# Mutating a minibinder against an archaeal Trm112p-like protein

The surface that the binder covered on its target, an archaeal Trm112p-like protein, consisted mostly of loops, with a few residues from helices. Leucines, methionines and prolines made much of it nonpolar, while acidic and basic side chains offered partners for salt bridges. The 69-residue minibinder lay against this surface with its first and third helices.

Target sequence: MMFRLMDLLACPICKSFPLKLLIFKKGESRKVGKPPKCEEYCGYDGKSVSELDRLHCDICAKVEIIDGMLICPSCGRWYPIEEEIPRMMPDEFREKDEELKFLKKHASAIPSEILMNGKPFHL

Starting binder: RKELKEALRKIKKILKKIENNKGAAIEALEEFRELMEEVAHESPEAQMAAEYNYEALSARLKSLGLIDQ

Predicted starting complex, target first:
Amino acid sequence: MMFRLMDLLACPICKSFPLKLLIFKKGESRKVGKPPKCEEYCGYDGKSVSELDRLHCDICAKVEIIDGMLICPSCGRWYPIEEEIPRMMPDEFREKDEELKFLKKHASAIPSEILMNGKPFHL
Amino acid sequence: RKELKEALRKIKKILKKIENNKGAAIEALEEFRELMEEVAHESPEAQMAAEYNYEALSARLKSLGLIDQ
Repeated sequence: MMFRLMDLLACPICKSFPLKLLIFKKGESRKVGKPPKCEEYCGYDGKSVSELDRLHCDICAKVEIIDGMLICPSCGRWYPIEEEIPRMMPDEFREKDEELKFLKKHASAIPSEILMNGKPFHL
Repeated sequence: RKELKEALRKIKKILKKIENNKGAAIEALEEFRELMEEVAHESPEAQMAAEYNYEALSARLKSLGLIDQ
């Protein structure tokens, strides 16, 4: 997943935008060429494009997010990023034991509010 | 299970297209919808993965005025 997706994805349930991004593992992107321009939200700086004096899209486009988390600040839901894929799934198809393992694995990098009160699963 | 893995691989491919080309986002909605139909009779889990990506992208494109409400 690249930072560019943060401008293109809302919460699939409550439709809130933007989502918050946590990065647990990153690598180099294989993308070649000019990075596309974001419309409203810079995922790299975690701010609205209008709040930034400068953009660093050439640096941003070199990063691949391998593992991480998307957080909806409106409803408190979180979605894992694993193997470069945002795992946006309904609660019914999220396996509790695997989701708790994911939280425990990355606990030091996850805000305590999400660890303790996040949806659909928390510690 | 294997159907979910295959669907996630296709979802990744669709998402890579929109990461690399700003003009691909509307076409990606159709690709997600086609994926939903493709897997609907085999895996409800895979269908919902595709649907959630469709909904996440659709909500943004509506708010940007690129597709109708």

All structures and outcomes here came from computation, not from experiment. Each mutant was built on the best design so far, the incumbent, and compared with it.

## K22T and N53S

We begin in binder helix 2, where Lys22 grazed the target's Arg4 and Pro36. Binder Asn53, in helix 3, had no steady contact. In simulations of the complex, the K22T and N53S mutant was predicted to bind more favorably than the starting design, and it became the incumbent.

The new Thr22 hydrogen-bonded to target Arg4, while Ser53 brushed target Met88. Replacing a positive charge near an arginine with a hydroxyl plausibly helped, although neither mutation was tested alone.

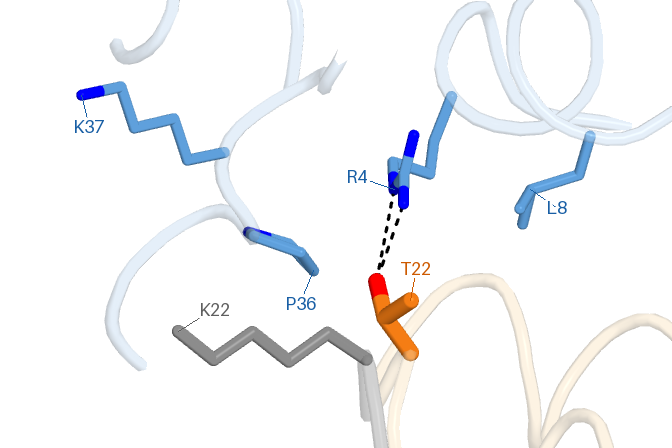
K22T near target Arg4 and Pro36, with the old side chain gray, the new one orange and target residues blue. Only one of the repeated predictions is pictured each time, with dashes for its possible hydrogen bonds; the discussion ignores those that don't recur across predictions.

## L15H and E55I

Binder Leu15 rested on target Leu5 and Pro86, while binder Glu55 touched target Pro12 and formed a salt bridge with target Lys15. With L15H and E55I, predicted affinity stayed about level, so the incumbent remained.

The histidine kept both of the leucine's partners. The isoleucine gave up the salt bridge but lay against target Pro12 and Lys15, which suggested that this charge pair was replaceable.

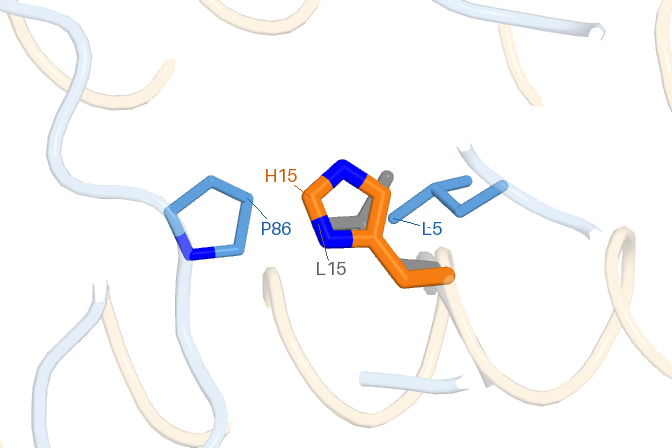
L15H beside target Leu5 and Pro86.

## K16R and Y52R

Binder Lys16 paired with target Glu64, and binder Tyr52 spread across target Pro12, Ile13, Met88, Met89 and Pro90. The binder was modified through K16R and Y52R, and its computed affinity fell sharply.

Binder Arg16 kept the salt bridge and reached target Met2, while Arg52 kept every partner except target Met89. Elsewhere, contacts with target Lys31 and Phe93 were lost. These modest shifts did not explain so large a drop.

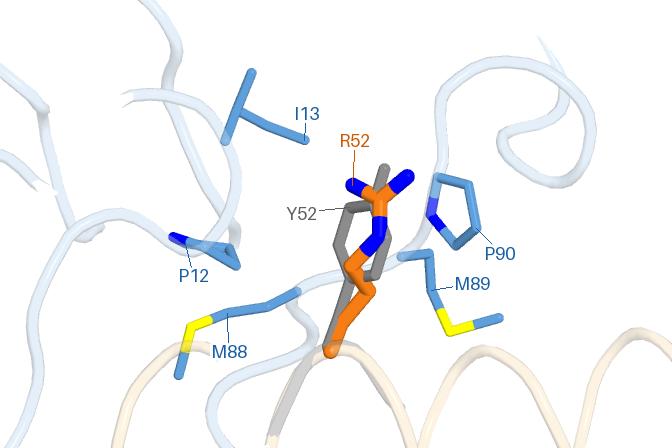
Y52R among target Pro12, Ile13, Met88, Met89 and Pro90.

## L57M and R60K

Binder Leu57 touched target Leu8. Binder Arg60 formed salt bridges with the target's Asp7 and Glu40, hydrogen-bonded to the Asp7 backbone, and leaned on its Leu8 and Phe17. For binding, L57M with R60K was predicted to be strongly detrimental.

The lysine kept the polar links, but the methionine only skimmed target Leu8 and Leu9, and packing thinned elsewhere. Preserving charge was apparently not enough, and shape at either position may have mattered.

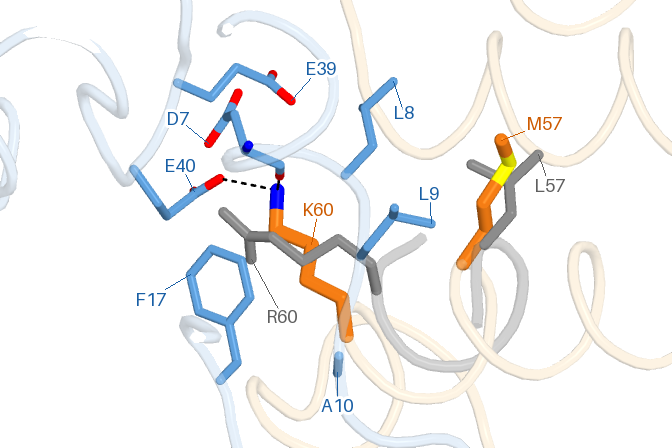
R60K and L57M near target Asp7, Leu8, Phe17 and Glu40.

## L15K and N20L

Back in helix 1, binder Leu15 lay against target Leu5 and Pro86, and binder Asn20 against target Lys31. For the L15K and N20L mutant, the modelled strength of binding shrank drastically.

No reliable complex emerged, so there were no new contacts to inspect. One possible cost was forcing a charged lysine against nonpolar residues, away from water.

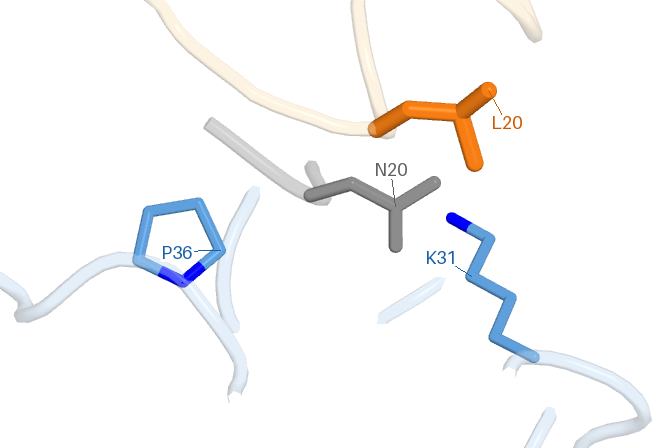
N20L near target Lys31 and Pro36.

## E19V, M48K, Y52L and L64W

Binder Glu19 touched target Met1, Met2 and Leu5 and hydrogen-bonded to the Met2 backbone. In binder helix 3, Met48 met target Pro90 and Phe93, Tyr52 covered the patch around target Met88, and Leu64 met target Glu39 and Glu40. In simulations, the mutant carrying E19V, M48K, Y52L and L64W was predicted to bind far less favorably than the incumbent.

Its placement was uncertain. Valine has no side-chain hydrogen bond to offer, and lysine suits a nonpolar patch poorly, but the blame could not be divided among four mutations.

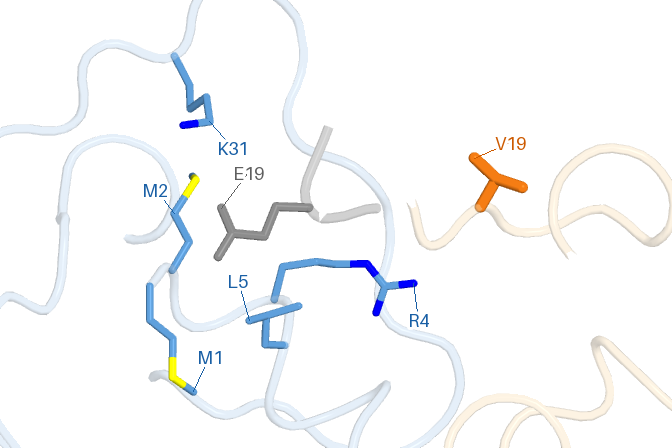
E19V laid onto the earlier design's pose, near target Met1, Met2 and Leu5.

## K16L, A49M, A56D and R60I

Binder Lys16 and Arg60 both held salt bridges, and binder Ala49 touched target Met89. Binder Ala56 nestled against target Leu9, Pro12 and Met88, its backbone hydrogen-bonded to that of target Ala10. With K16L, A49M, A56D and R60I, expected affinity sank far below the incumbent's.

The mutant found no convincing position. Removing salt bridges and pushing a carboxylate into a tight nonpolar site could each have contributed.

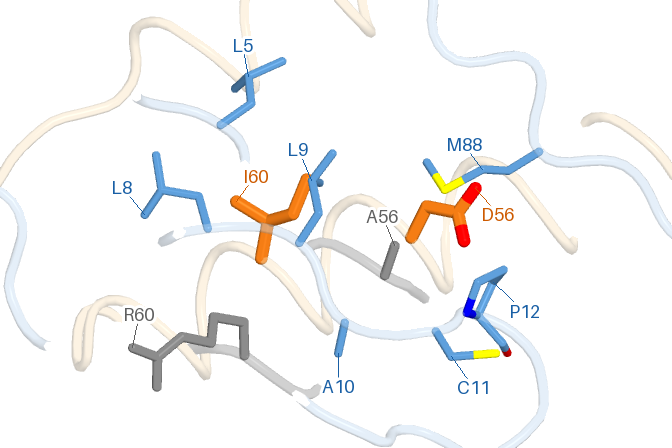
R60I and A56D overlaid on the earlier pose, near target Leu8, Leu9, Ala10 and Met88.

## E19D, E45A, A49V and A56D

On the binder, Glu19 held the backbone of target Met2, Glu45 touched target Met89 and Phe93, Ala49 also met Met89, and Ala56 sat against target Ala10. The binder was altered through E19D, E45A, A49V and A56D, and its predicted affinity fell steeply.

No trustworthy arrangement resulted. A56D, shared with the previous mutant, was a reasonable suspect, though it again came with other changes.

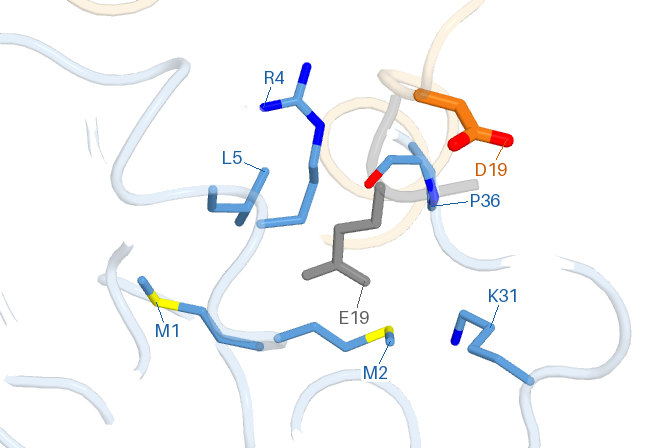
E19D placed on the earlier pose, beside target Met1, Met2 and Leu5.

## K16L and R60I

Binder Lys16 paired with target Glu64, and binder Arg60 with target Asp7 and Glu40. For binding, K16L with R60I was computed to be severely detrimental.

The complex could not be modelled with confidence, even with binder Ala56 intact. Most likely, nonpolar side chains could not stand in at one or both of these acidic sites.

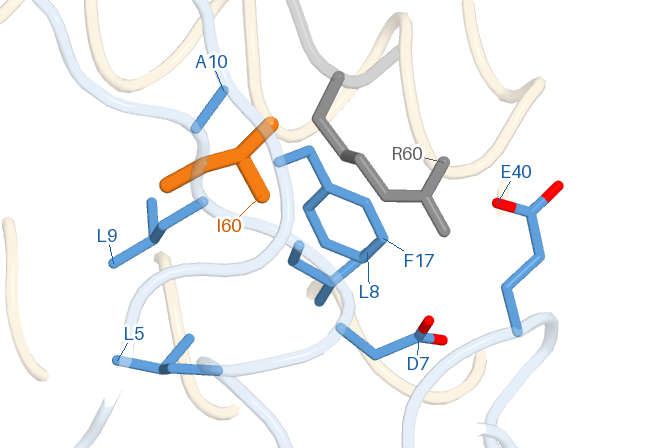
R60I superimposed on the earlier pose, near target Asp7, Phe17 and Glu40.

## T22E, P44V, M48W and A59M

Binder Thr22 hydrogen-bonded to target Arg4. In binder helix 3, Pro44 touched target Phe93, Met48 touched target Pro90 and Phe93, and Ala59 touched target Lys15. For the mutant with T22E, P44V, M48W and A59M, the predicted strength of binding shrank.

The helix 3 replacements kept their partners, but binder Glu22 lost the hydrogen bond and merely grazed target Pro36. That loss may have mattered, as may the added bulk in helix 3.

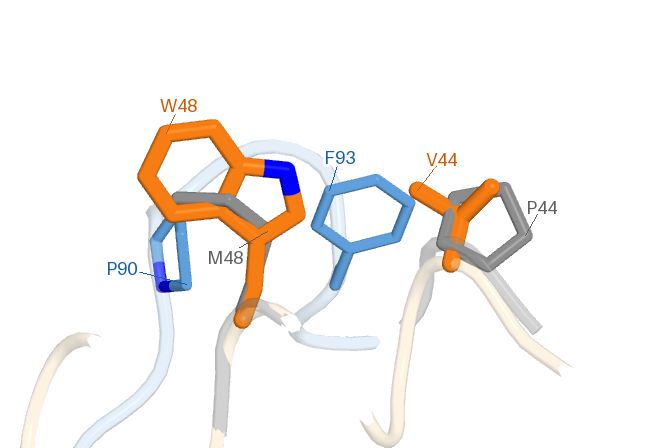
M48W and P44V beside target Pro90 and Phe93.

## S53T and A56R

Binder Ser53 lightly touched target Met88, and binder Ala56 fitted against target Leu9, Ala10, Pro12 and Met88. In simulations, the S53T and A56R mutant was predicted to bind far less favorably than the incumbent.

It had no dependable binding geometry. Where two backbones approached closely enough to hydrogen-bond, there was probably no room for arginine.

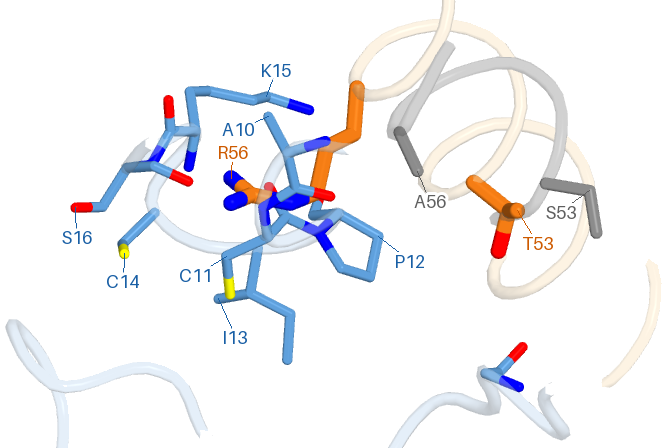
A56R and S53T laid onto the earlier pose, near target Ala10, Pro12 and Met88.

## Y52L and L64I

Binder Tyr52 covered target Pro12, Ile13 and Met88 through Pro90, while binder Leu64 rested on target Glu39 and Glu40. With Y52L and L64I, computed affinity stayed roughly level, and the incumbent was kept.

The new leucine retained all but target Ile13, and the isoleucine just reached target Glu40. The patch under binder position 52 seemed not to require an aromatic ring.

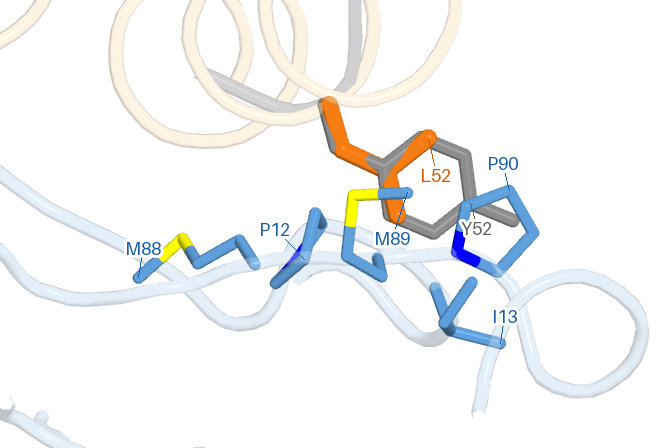
Y52L against target Pro12, Ile13, Met88, Met89 and Pro90.

## K12I and K16W

Binder Lys12 lay along target Glu84 and Ile85, forming a salt bridge with the former, and binder Lys16 paired with target Glu64. The binder was changed through K12I and K16W, and its modelled affinity fell a long way.

No well-defined complex was found. Helix 1 had lost two positive charges facing glutamates, a likely cause.

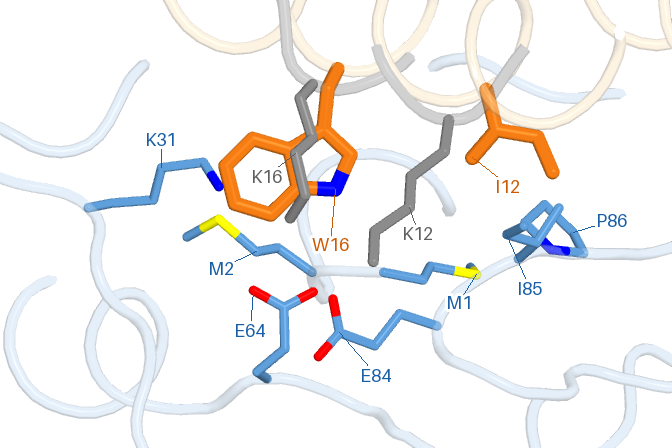
K16W and K12I overlaid on the earlier pose, near target Glu64, Glu84 and Ile85.

## R1G, L15H, E45R and A59T

Binder Arg1, in a terminal loop, had no lasting contact. Of the other binder residues, Leu15 touched target Leu5 and Pro86, Glu45 touched target Met89 and Phe93, and Ala59 touched target Lys15. For binding, R1G, L15H, E45R and A59T together were predicted to be beneficial, and this mutant became the incumbent.

Binder Arg45 kept the old packing, hydrogen-bonded to the backbone of target Phe93, and formed salt bridges with target Glu95 and Glu98, despite lying near target Arg87. The threonine added target Ala10, the histidine kept the same partners, and the glycine stayed unengaged. Nearby, binder Arg60 gained some packing as Ala56 lost some. The charge reversal offered the most plausible explanation, but it was never isolated.

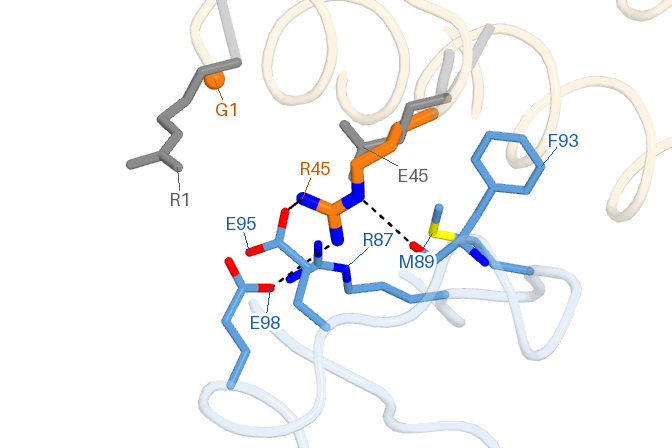
E45R and R1G, with target Arg87, Met89, Phe93, Glu95 and Glu98.

## M48E, A56N, L57V and R60F

In this incumbent, Met48 touched target Pro90 and Phe93, Ala56 met target Ala10 and Met88, Leu57 skimmed target Leu8 and Leu9, and Arg60 bridged target Asp7 and Glu40. With M48E, A56N, L57V and R60F, the expected strength of binding shrank greatly.

The binder could not be placed reliably. Lost salt bridges, crowding at position 56 and a charge on a nonpolar patch were all candidate reasons.

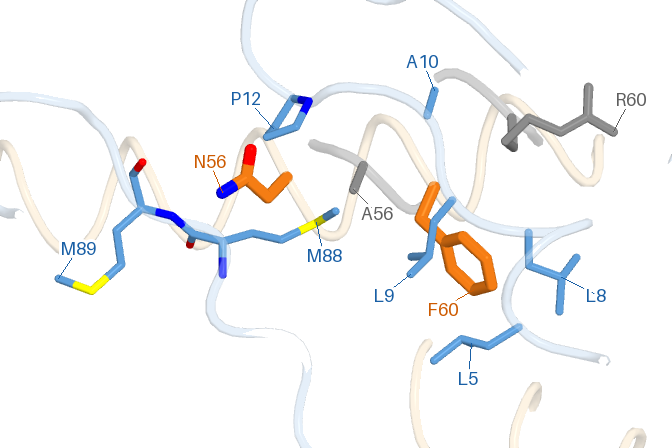
R60F and A56N set on the earlier pose, near target Leu8, Ala10, Pro12 and Met88.

## I18V and Y52R

Binder Ile18, in helix 1, touched target Leu5 and Leu8, and binder Tyr52 still covered the patch around target Pro12 and Met88. In simulations, the I18V and Y52R mutant was predicted to bind about as favorably as the incumbent, which stayed in place.

The valine kept only target Leu8. The arginine lost target Ile13 but hydrogen-bonded to the backbone of target Pro12, its long stem presumably supplying the packing. This cast suspicion on K16R in the earlier pairing with Y52R, although the backgrounds differed.

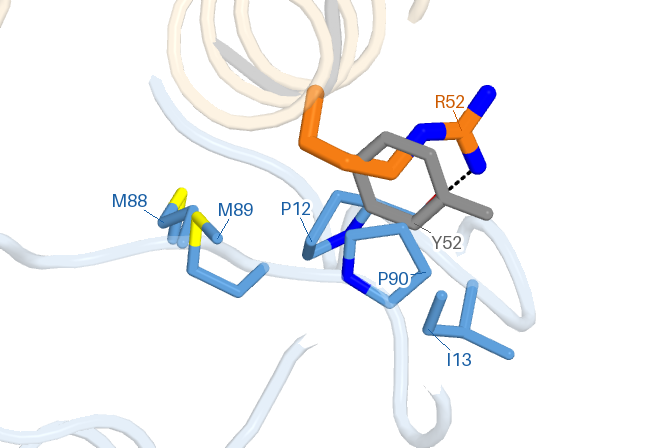
Y52R beside target Pro12, Ile13, Met88, Met89 and Pro90.

## The final design and what this target wanted

The best design overall carried K22T and N53S together with R1G, L15H, E45R and A59T. It was predicted to bind better than the start, with a confidently modelled interface.

Final binder: GKELKEALRKIKKIHKKIENNTGAAIEALEEFRELMEEVAHESPRAQMAAEYSYEALSTRLKSLGLIDQ

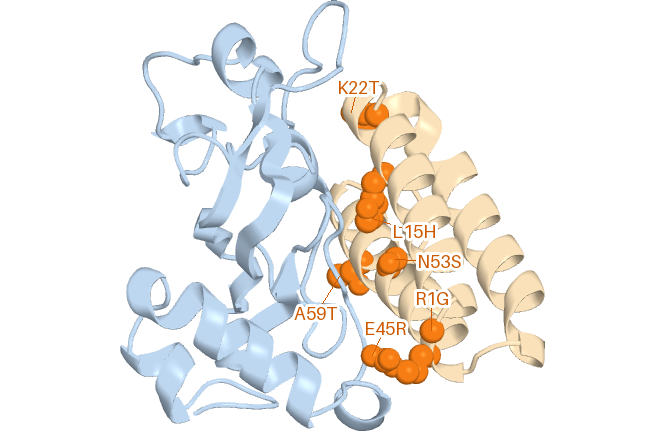
The final complex, with the target pale blue, the binder pale orange and side chains that differ from the start as orange spheres.

The predictions favored positive binder residues opposite the target's acids: Lys12 at Glu84, Lys16 at Glu64, Arg45 at Glu95 and Glu98, and Arg60 at Asp7 and Glu40. They also favored a small alanine at binder position 56, against the target backbone, and a hydrogen-bonding threonine at 22, beside target Arg4.

Over the nonpolar patches they allowed more freedom, accepting leucine or histidine at binder position 15 and tyrosine, leucine or, in one setting, arginine at 52. They argued against enlarging Ala56, placing a full charge at 15 or 48, or replacing Lys16, Glu19 or Arg60, even with the same charge. Because mutations always came in groups, each of these preferences remained an inference.